# A helical minibinder against Bacillales dUTPase

The binder covers a mostly helical surface of a Bacillales dUTPase, an enzyme that hydrolyzes dUTP. Nonpolar and aromatic side chains fill the middle of this surface, with polar and charged groups around its rim. The 91-residue minibinder lays its first and third helices across it.

Target sequence: MNYQKLFKAQAALDAHIIGEKNLEGQDLFTNKVEALLCEIQETANETRCFKHWSNKGPEMDKALEETADSFHFVLSLGNDLGIDPEQVAKQPARVYKDLTEQFIALSYAAVCIAMFNERQLYYFETISLFKGLVNLLGFTEEQLEEAYYDKNKVNHERQATNY

Starting binder: NKKSEKKRLKRLAKILYKLNIKMGEQYLKQNGDDDEEVKKLIKKLKELLKKLKSVDDDSDDLEEVIEEARSFLESNRGRLYKIMIEVLESN

The predicted pose of the binder on its target:
């Protein structure tokens, strides 16, 4: 996974949104943290619904899409914090015993980014736990990267047509 | 928007209080309910959660209650984190 390219792609999308919505100079950081938390919860909801359906393609496609939405905000927050993409690439996955515990740990770390002064500490905890979530869901980095770029393209198109 | 941000921070503070209460209660369940320091921490978290919930989103007191949450959680961060880790990594 090429994090340098991912962060650059996200910075371009974020700059586009700021320009299209006249958001220059606004502090959107805590809004993005709450949005990340919402996407984590949507991912958790998809996995709970997974037991009511076949473990075939469509439910996994939805879970991957929601994971990519979470990844969008992870990258956006990293750019806000000036995070070095190489340091993100070096973070090991942190995997708890099951999805329920993984979502709890991930949600906790994400909220801490907004609530505490040591934002980079909790950002890197969130990275490790997000990688752990991707591992537990059974997605490859290639699958996540492809899903991210597909979603990035849609987000650019939506901004171009909203006004 | 400062008003919208205060509402957001209130929601995030409630989430952290609830998660730490849940982790503390699970900790006592896994390790025995005789840890008086963890019991005391849970009691304080519940008091602070009740206080946060009682403040209206439009109240002049909201900023003070959010700062109380931030100060308490930050001062106790190491202890709360150790509790969470032990619960999540239980063998």
């Amino acid at each position: 996974m090429n994090y340098q390219k991912l962060f650059k792609a996200q910075a371009a999308l974020d700059a586009h949104i700021i320009g299209e919505k006249n958001l220059e100079g606004q502090d959107l950081f805590t809004n993005k943290v709450e949005a990340l938390l919402c996407e984590i919860q949507e991912t958790a909801n998809e996995t709970r619904c997974f037991k009511h359906w076949s473990n075939k393609g469509p439910e996994m496609d939805k879970a991957l899409e929601e994971t990519a939405d979470s990844f969008h905000f992870v990258l956006s927050l990293g750019n806000d914090l000036g995070i070095d993409p190489e340091q993100v690439a070096k973070q090991p996955a942190r995997v708890y015993k099951d999805l329920t515990e993984q979502f709890i740990a991930l949600s906790y770390a994400a909220v801490c980014i907004a609530m505490f002064n040591e934002r980079q500490l909790y950002y890197f905890e969130t990275i490790s736990l997000f990688k752990g979530l991707v591992n537990l869901l059974g997605f490859t980095e290639e699958q996540l990267e492809e899903a991210y770029y597909d979603k990035n393209k849609v987000n650019h198109e939506r901004q171009a047509t909203n006004y | 928007n400062k008003k919208s941000e205060k509402k957001r921070l209130k929601r995030l503070a409630k989430i952290l209080y609830k998660l730490n209460i849940k982790m503390g209660e699970q900790y006592l369940k896994q390790n025995g309910d005789d840890d008086e320091e963890v019991k005391k921490l849970i009691k304080k978290l519940k008091e602070l959660l009740k206080k946060l919930k009682s403040v209206d989103d439009d109240s002049d007191d909201l900023e003070e209650v959010i700062e109380e949450a931030r100060s308490f959680l930050e001062s106790n961060r190491g202890r709360l984190y150790k509790i969470m880790i032990e619960v999540l990594e239980s063998n």

All structures and binding effects described here are computed, not measured. Every mutation is in the binder, and each variant is built on and compared with the template, the best design up to that point.

## L9F, R11K and E74P

Binder Leu9 grazes target Thr30 and Met115, Arg11 forms a salt bridge with target Glu34, and Glu74 rests on target Phe116. Together the mutations are predicted to impair binding. Phe9 reaches Met115 and Lys11 keeps the bridge, but Pro74 nearly loses Phe116. Proline may also distort helix 3, although its share of the loss is not isolated.

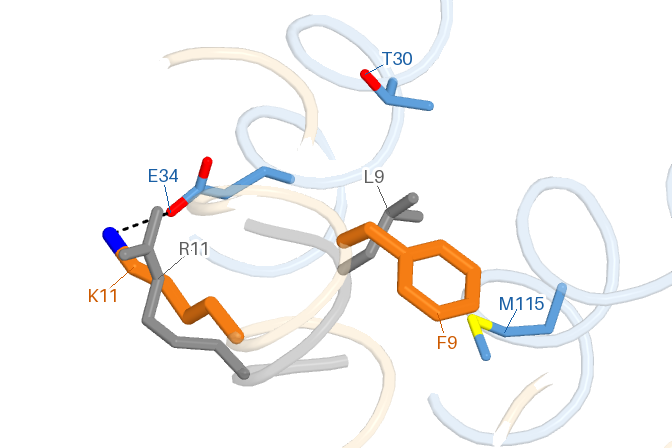
L9F and R11K beside target Thr30, Glu34 and Met115, with old side chains gray, new ones orange and target residues blue. Only one of the repeated predictions is pictured each time, with dashes for its possible hydrogen bonds; some don't hold up in repeat predictions, and the text doesn't count them.

## L19Y and E74T

Binder Leu19 lies against target Tyr108, and Glu74 against target Phe116. This variant ranks worse. Tyr19 adds contact with target Ile104, while Thr74 only brushes Phe116 and Glu118. Threonine's short reach and poor helix propensity may outweigh any gain at position 19.

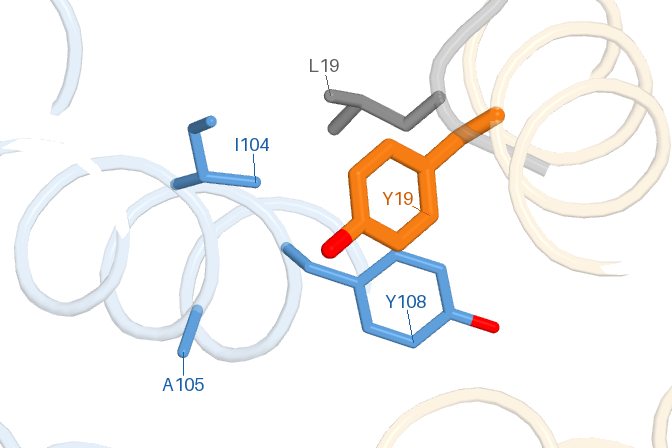
L19Y with target Ile104, Ala105 and Tyr108.

## R11Q, L16M and L88V

Binder Arg11 pairs with target Glu34. Leu16 sits on target Tyr108, Val111 and Met115, and Leu88 on target Tyr96, Glu101 and Ala105. The calculation disfavors the combination. Gln11 gives up the salt bridge, Met16 exchanges Tyr108 and Met115 for Phe116, and Val88 no longer reaches Ala105. Any of these losses could contribute.

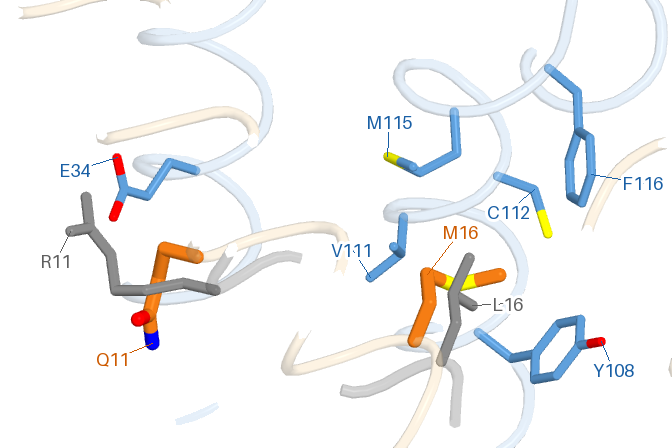
L16M and R11Q with target Glu34, Tyr108, Val111, Met115 and Phe116.

## R77Y

Binder Arg77 forms a salt bridge with target Glu118 and leans on Tyr122. Tyrosine here is computed to be unfavorable. Its ring meets target Tyr108, Cys112 and Tyr122, but the bridge disappears, as does the hydrogen bond from binder Tyr81 to target Glu125. Extra packing apparently cannot replace these polar interactions.

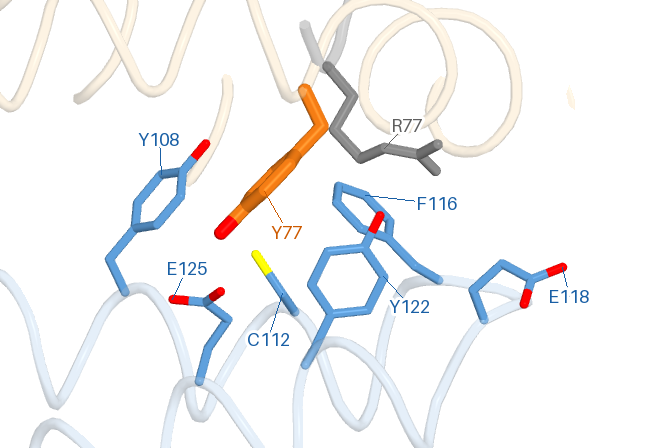
R77Y among target Tyr108, Cys112, Glu118 and Tyr122.

## R8K and L19M

Binder Arg8 touches target Thr30 and Asn31 and bridges to Glu34, while Leu19 contacts target Tyr108. The pair is predicted to improve binding and becomes the template. Lys8 trades the salt bridge for a hydrogen bond to Asn31, and Met19 spans target Ile104 and Tyr108. Flexible methionine may fit this nonpolar patch well, but the mutations are not tested separately.

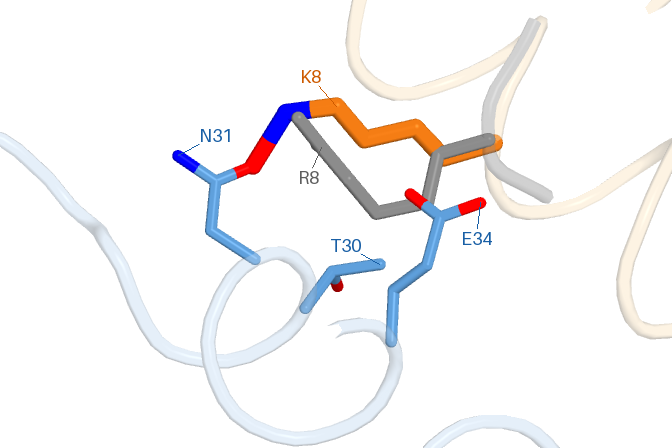
R8K beside target Thr30, Asn31 and Glu34.

## L12I and L16W

Binder Leu12 touches target Val111, and Leu16 nestles among target Tyr108, Val111, Cys112 and Met115. The variant ranks far worse. No reliable bound arrangement emerges, so the new contacts cannot be read. Tryptophan may be too bulky for a site that leucine already fills, and isoleucine's branching could add strain.

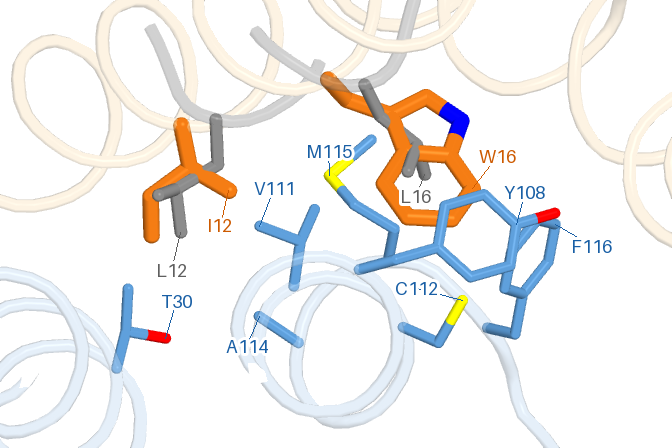
L16W and L12I with target Tyr108, Val111, Cys112 and Met115.

## R70K and R77E

Binder Arg70 rests on target Met115, and Arg77 pairs with target Glu118 while touching Tyr122. These mutations are disfavored by the calculation. Lys70 stays on Met115. Glu77 contacts target Phe116 and hydrogen-bonds to Tyr122, but loses the salt bridge. As with R77Y, removing the positive charge near Glu118 is a likely cost.

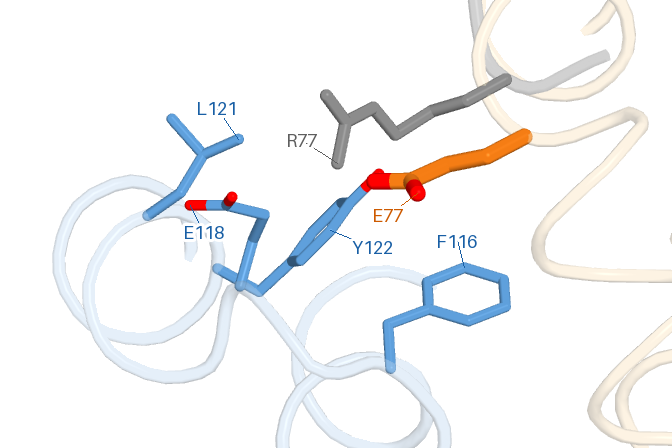
R77E with target Phe116, Glu118 and Tyr122.

## L88R

Binder Leu88 covers target Tyr96, Glu101, Ile104 and Ala105. Arginine in its place is predicted to impair binding. It gains a salt bridge to Glu101 but leaves Ala105, and binder Met19 slips off Ile104. The new ion pair may not repay the cost of bringing a charge into a partly nonpolar patch.

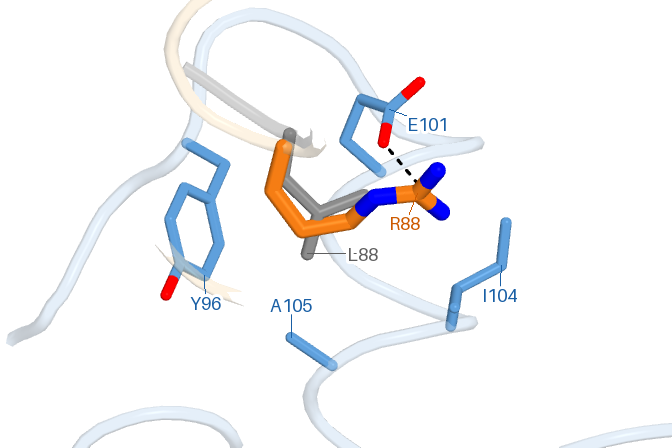
L88R against target Tyr96, Glu101, Ile104 and Ala105.

## L9A

Binder Leu9 makes only glancing contact with target Thr30, Ala114 and Met115. Shortening it is computed to be strongly unfavorable. Ala9 has no consistent partner on the target, and binder Glu5 loses target Thr30. Such light contacts do not explain so large an effect; leucine may help hold helix 1 in position.

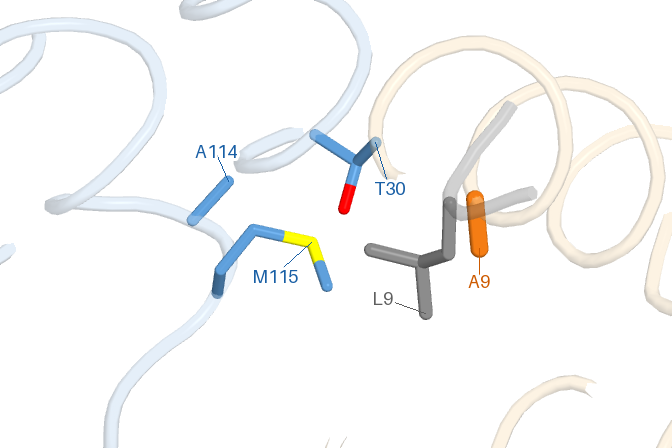
L9A near target Thr30, Ala114 and Met115.

## Y81F

Binder Tyr81 hydrogen-bonds to target Glu125. Without its hydroxyl, the design ranks far worse. Phe81 settles against target Tyr108 but cannot make that bond, and the binder's contacts from Met19 to target Ile104 and from Asn91 to target Lys97 also vanish. The Glu125 carboxylate probably needs a polar partner here.

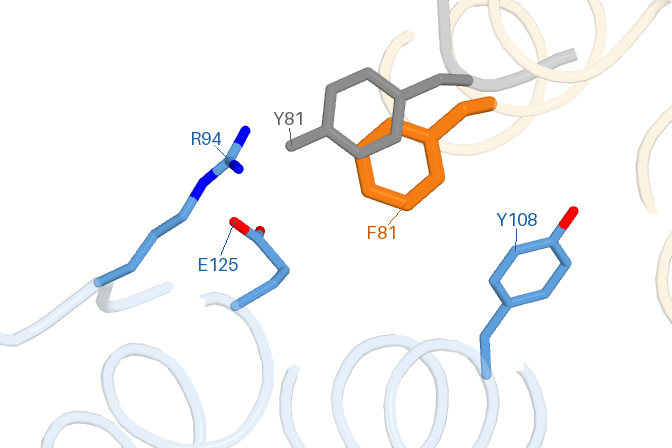
Y81F with target Arg94, Tyr108 and Glu125.

## E74Q

Binder Glu74 lies on target Phe116, near the acidic Glu118. Glutamine is predicted to improve binding greatly and is carried into the template. Gln74 keeps the Phe116 contact and hydrogen-bonds to target Glu118 and the backbone of Asn117, while binder Arg70 bonds to the backbone of target Met115. The amide likely relieves charge repulsion and supplies a donor, with a reach that proline and threonine lack.

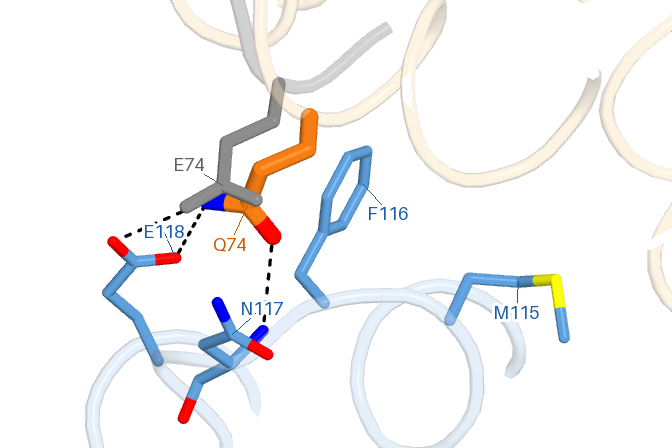
E74Q beside target Met115, Phe116, Asn117 and Glu118.

## R70E and L73V

Binder Arg70 touches target Met115 and hydrogen-bonds to its backbone, and Leu73 presses on target Phe116. The calculation strongly disfavors this pair. Both new side chains keep their packing partners, but the hydrogen bond is gone and binder Leu16 loses target Cys112. An acid facing a backbone carbonyl could be costly, as could valine's weaker helix preference.

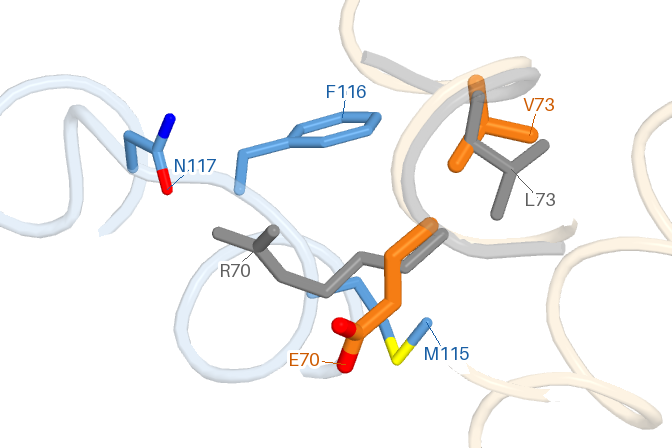
R70E and L73V with target Met115, Phe116 and Asn117.

## L12N and A13L

In this template, binder Leu12 contacts target Glu34, and Ala13 just brushes target Met115. The variant ranks far worse, and its placement on the target is uncertain. Asparagine removes nonpolar surface while leucine adds bulk next door, so either might unseat helix 1.

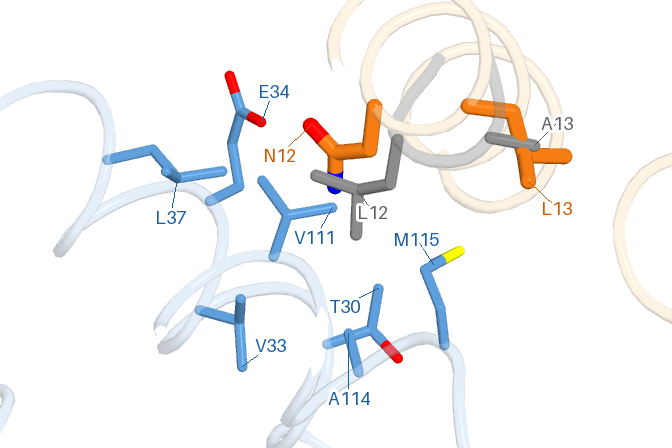
L12N and A13L near target Glu34, Val111, Ala114 and Met115.

## M84F

Binder Met84 lies against target Tyr108. Phenylalanine is computed to be unfavorable. It reaches target Ile104 and Ala105 as well as Tyr108, yet binder Met19 loses target Ser107 and binder Gln74 loses target Phe116. The rigid ring may gain local packing by displacing the rest of the interface.

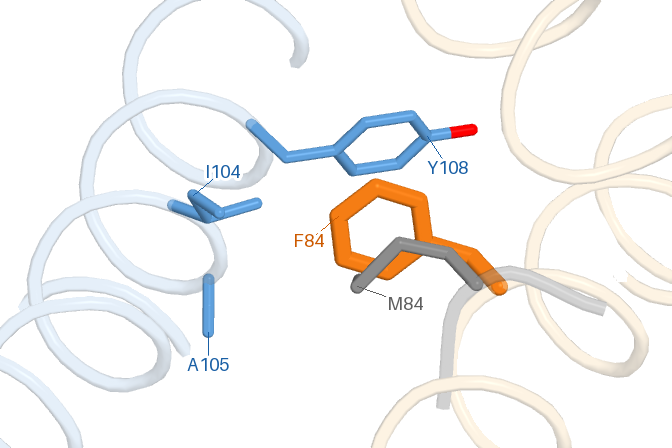
M84F against target Ile104, Ala105 and Tyr108.

## I85F, L88M and E89D

Binder Ile85 skims target Arg94 and Tyr96, and Leu88 covers target Tyr96, Glu101, Ile104 and Ala105. Binder Glu89 touches Tyr96 and bridges to Arg94. Changing all three is predicted to impair binding severely. Phe85 gains firmer contact with Arg94 and Tyr96, but Met88 loses Ala105, and the shorter Asp89 loses the bridge and most of its hold on Tyr96. Crowding by the new ring or the lost contacts could be responsible.

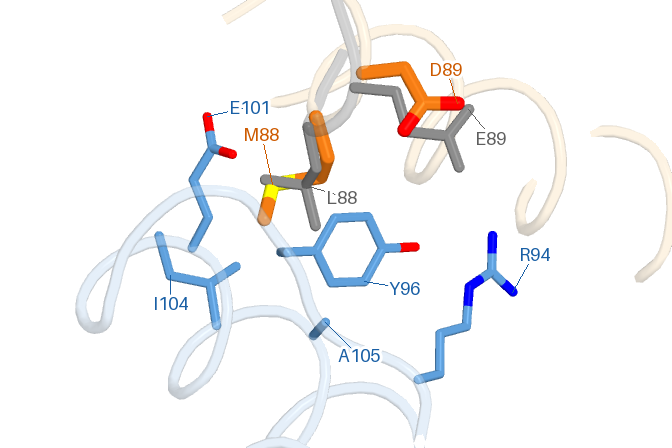
L88M and E89D with target Arg94, Tyr96, Glu101, Ile104 and Ala105.

## A13P, Y81H and L88A

Binder Ala13 grazes target Met115, Tyr81 touches target Tyr108 and bonds to Glu125, and Leu88 fills the patch between target Tyr96 and Ala105. This combination ranks far worse and yields no dependable model of the complex. Proline may kink helix 1, histidine may fall short of Glu125, and alanine offers little packing; their effects cannot be separated.

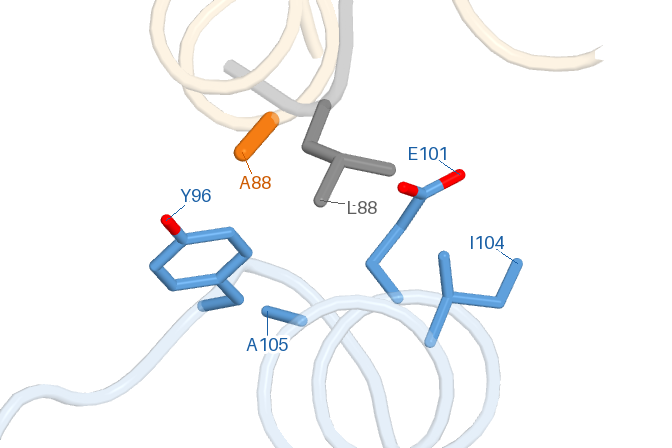
L88A with target Tyr96, Glu101, Ile104 and Ala105.

## K8R, M23L and Y81R

Binder Lys8 contacts target Thr30, Asn31 and Glu34, Met23 has no stable target partner, and Tyr81 touches target Tyr108 and bonds to Glu125. The calculation favors this variant, which becomes the template. Arg8 restores the Glu34 salt bridge and hydrogen-bonds to Thr30 and Asn31, and Leu23 reaches Tyr108. Arg81 bridges to Glu125, though it sits near the like charge of target Arg94. Pairing with both acids plausibly helps, but no single mutation can be credited.

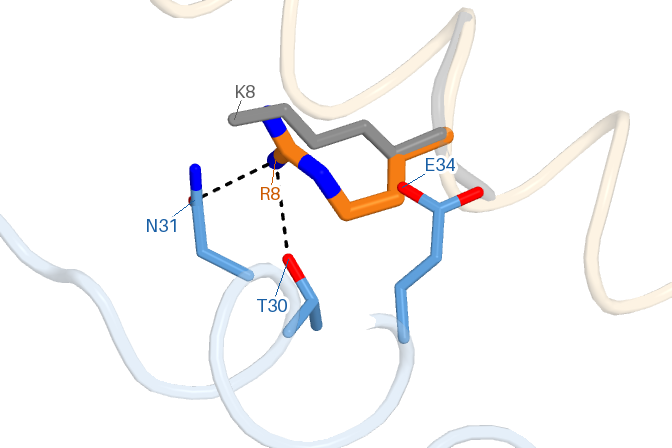
K8R beside target Thr30, Asn31 and Glu34.

## N1M, R70K and L88P

Binder Asn1 brushes target Gln26, Arg70 bonds to the backbone of target Met115, and Leu88 covers target Tyr96, Glu101, Ile104 and Ala105. Predicted binding is essentially unchanged, so the template stays. Met1 has no lasting contact, Lys70 loses the hydrogen bond, and Pro88 touches only Tyr96. Binder Glu89 also loses its bridge to target Arg94. New packing by binder Leu12, Leu73 and Ile85, and the separation of binder Arg81 from Arg94, may compensate.

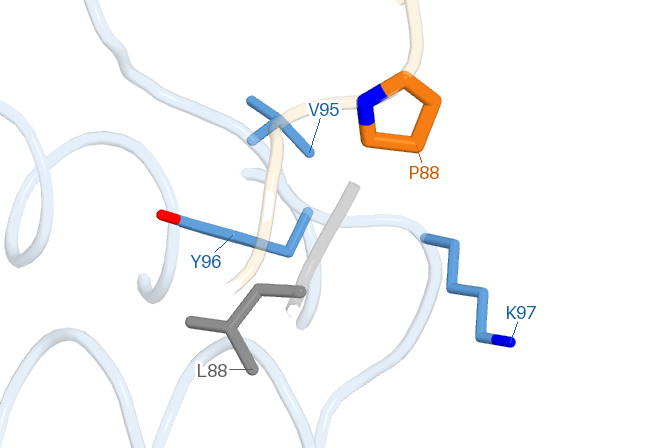
L88P near target Val95, Tyr96 and Lys97, with the old binder laid onto the new pose.

## The resulting design

The best design overall is the K8R, M23L and Y81R variant. It differs from the start by L19M, M23L, E74Q and Y81R, since position 8 has returned to arginine. It ranks far better than the start, and its interface is modelled with confidence.

Final binder: NKKSEKKRLKRLAKILYKMNIKLGEQYLKQNGDDDEEVKKLIKKLKELLKKLKSVDDDSDDLEEVIEEARSFLQSNRGRLRKIMIEVLESN

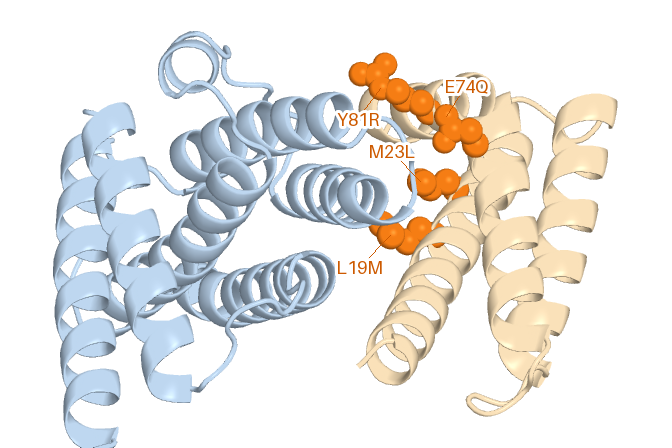
The whole final complex, with the target pale blue, the binder pale orange and side chains that differ from the start as orange spheres.

## What this target wants

The predictions favor moderately sized nonpolar side chains over the center of the site. Binder Leu16, Met19, Leu23 and Met84 gather around target Tyr108, where binder Asn20 adds a hydrogen bond. Binder Leu9 and Leu73 meet target Met115 and Phe116, and Leu9 matters more than its contacts suggest.

At the rim, the predictions favor long partners for the target's acids: arginine at binder positions 8 and 11 for Glu34, arginine at 77 for Glu118, and a donor such as tyrosine or arginine at 81 for Glu125. Glutamine at 74, bonding to target Asn117 and Glu118, is the clearest single predicted gain. Binder Arg70, Leu88 and Glu89 make useful-looking contacts, but one variant gives up many of them without a net computed cost.

The calculations argue against alanine at binder position 9, loss of the positive charge at 77, phenylalanine at 81 or 84, and arginine at 88. Tryptophan at 16, substitutions at 12 and 13, and an acid at 70 are also suspect, though tested only in combination. Added contacts alone are a poor guide, because they often come with losses elsewhere in the modelled interface.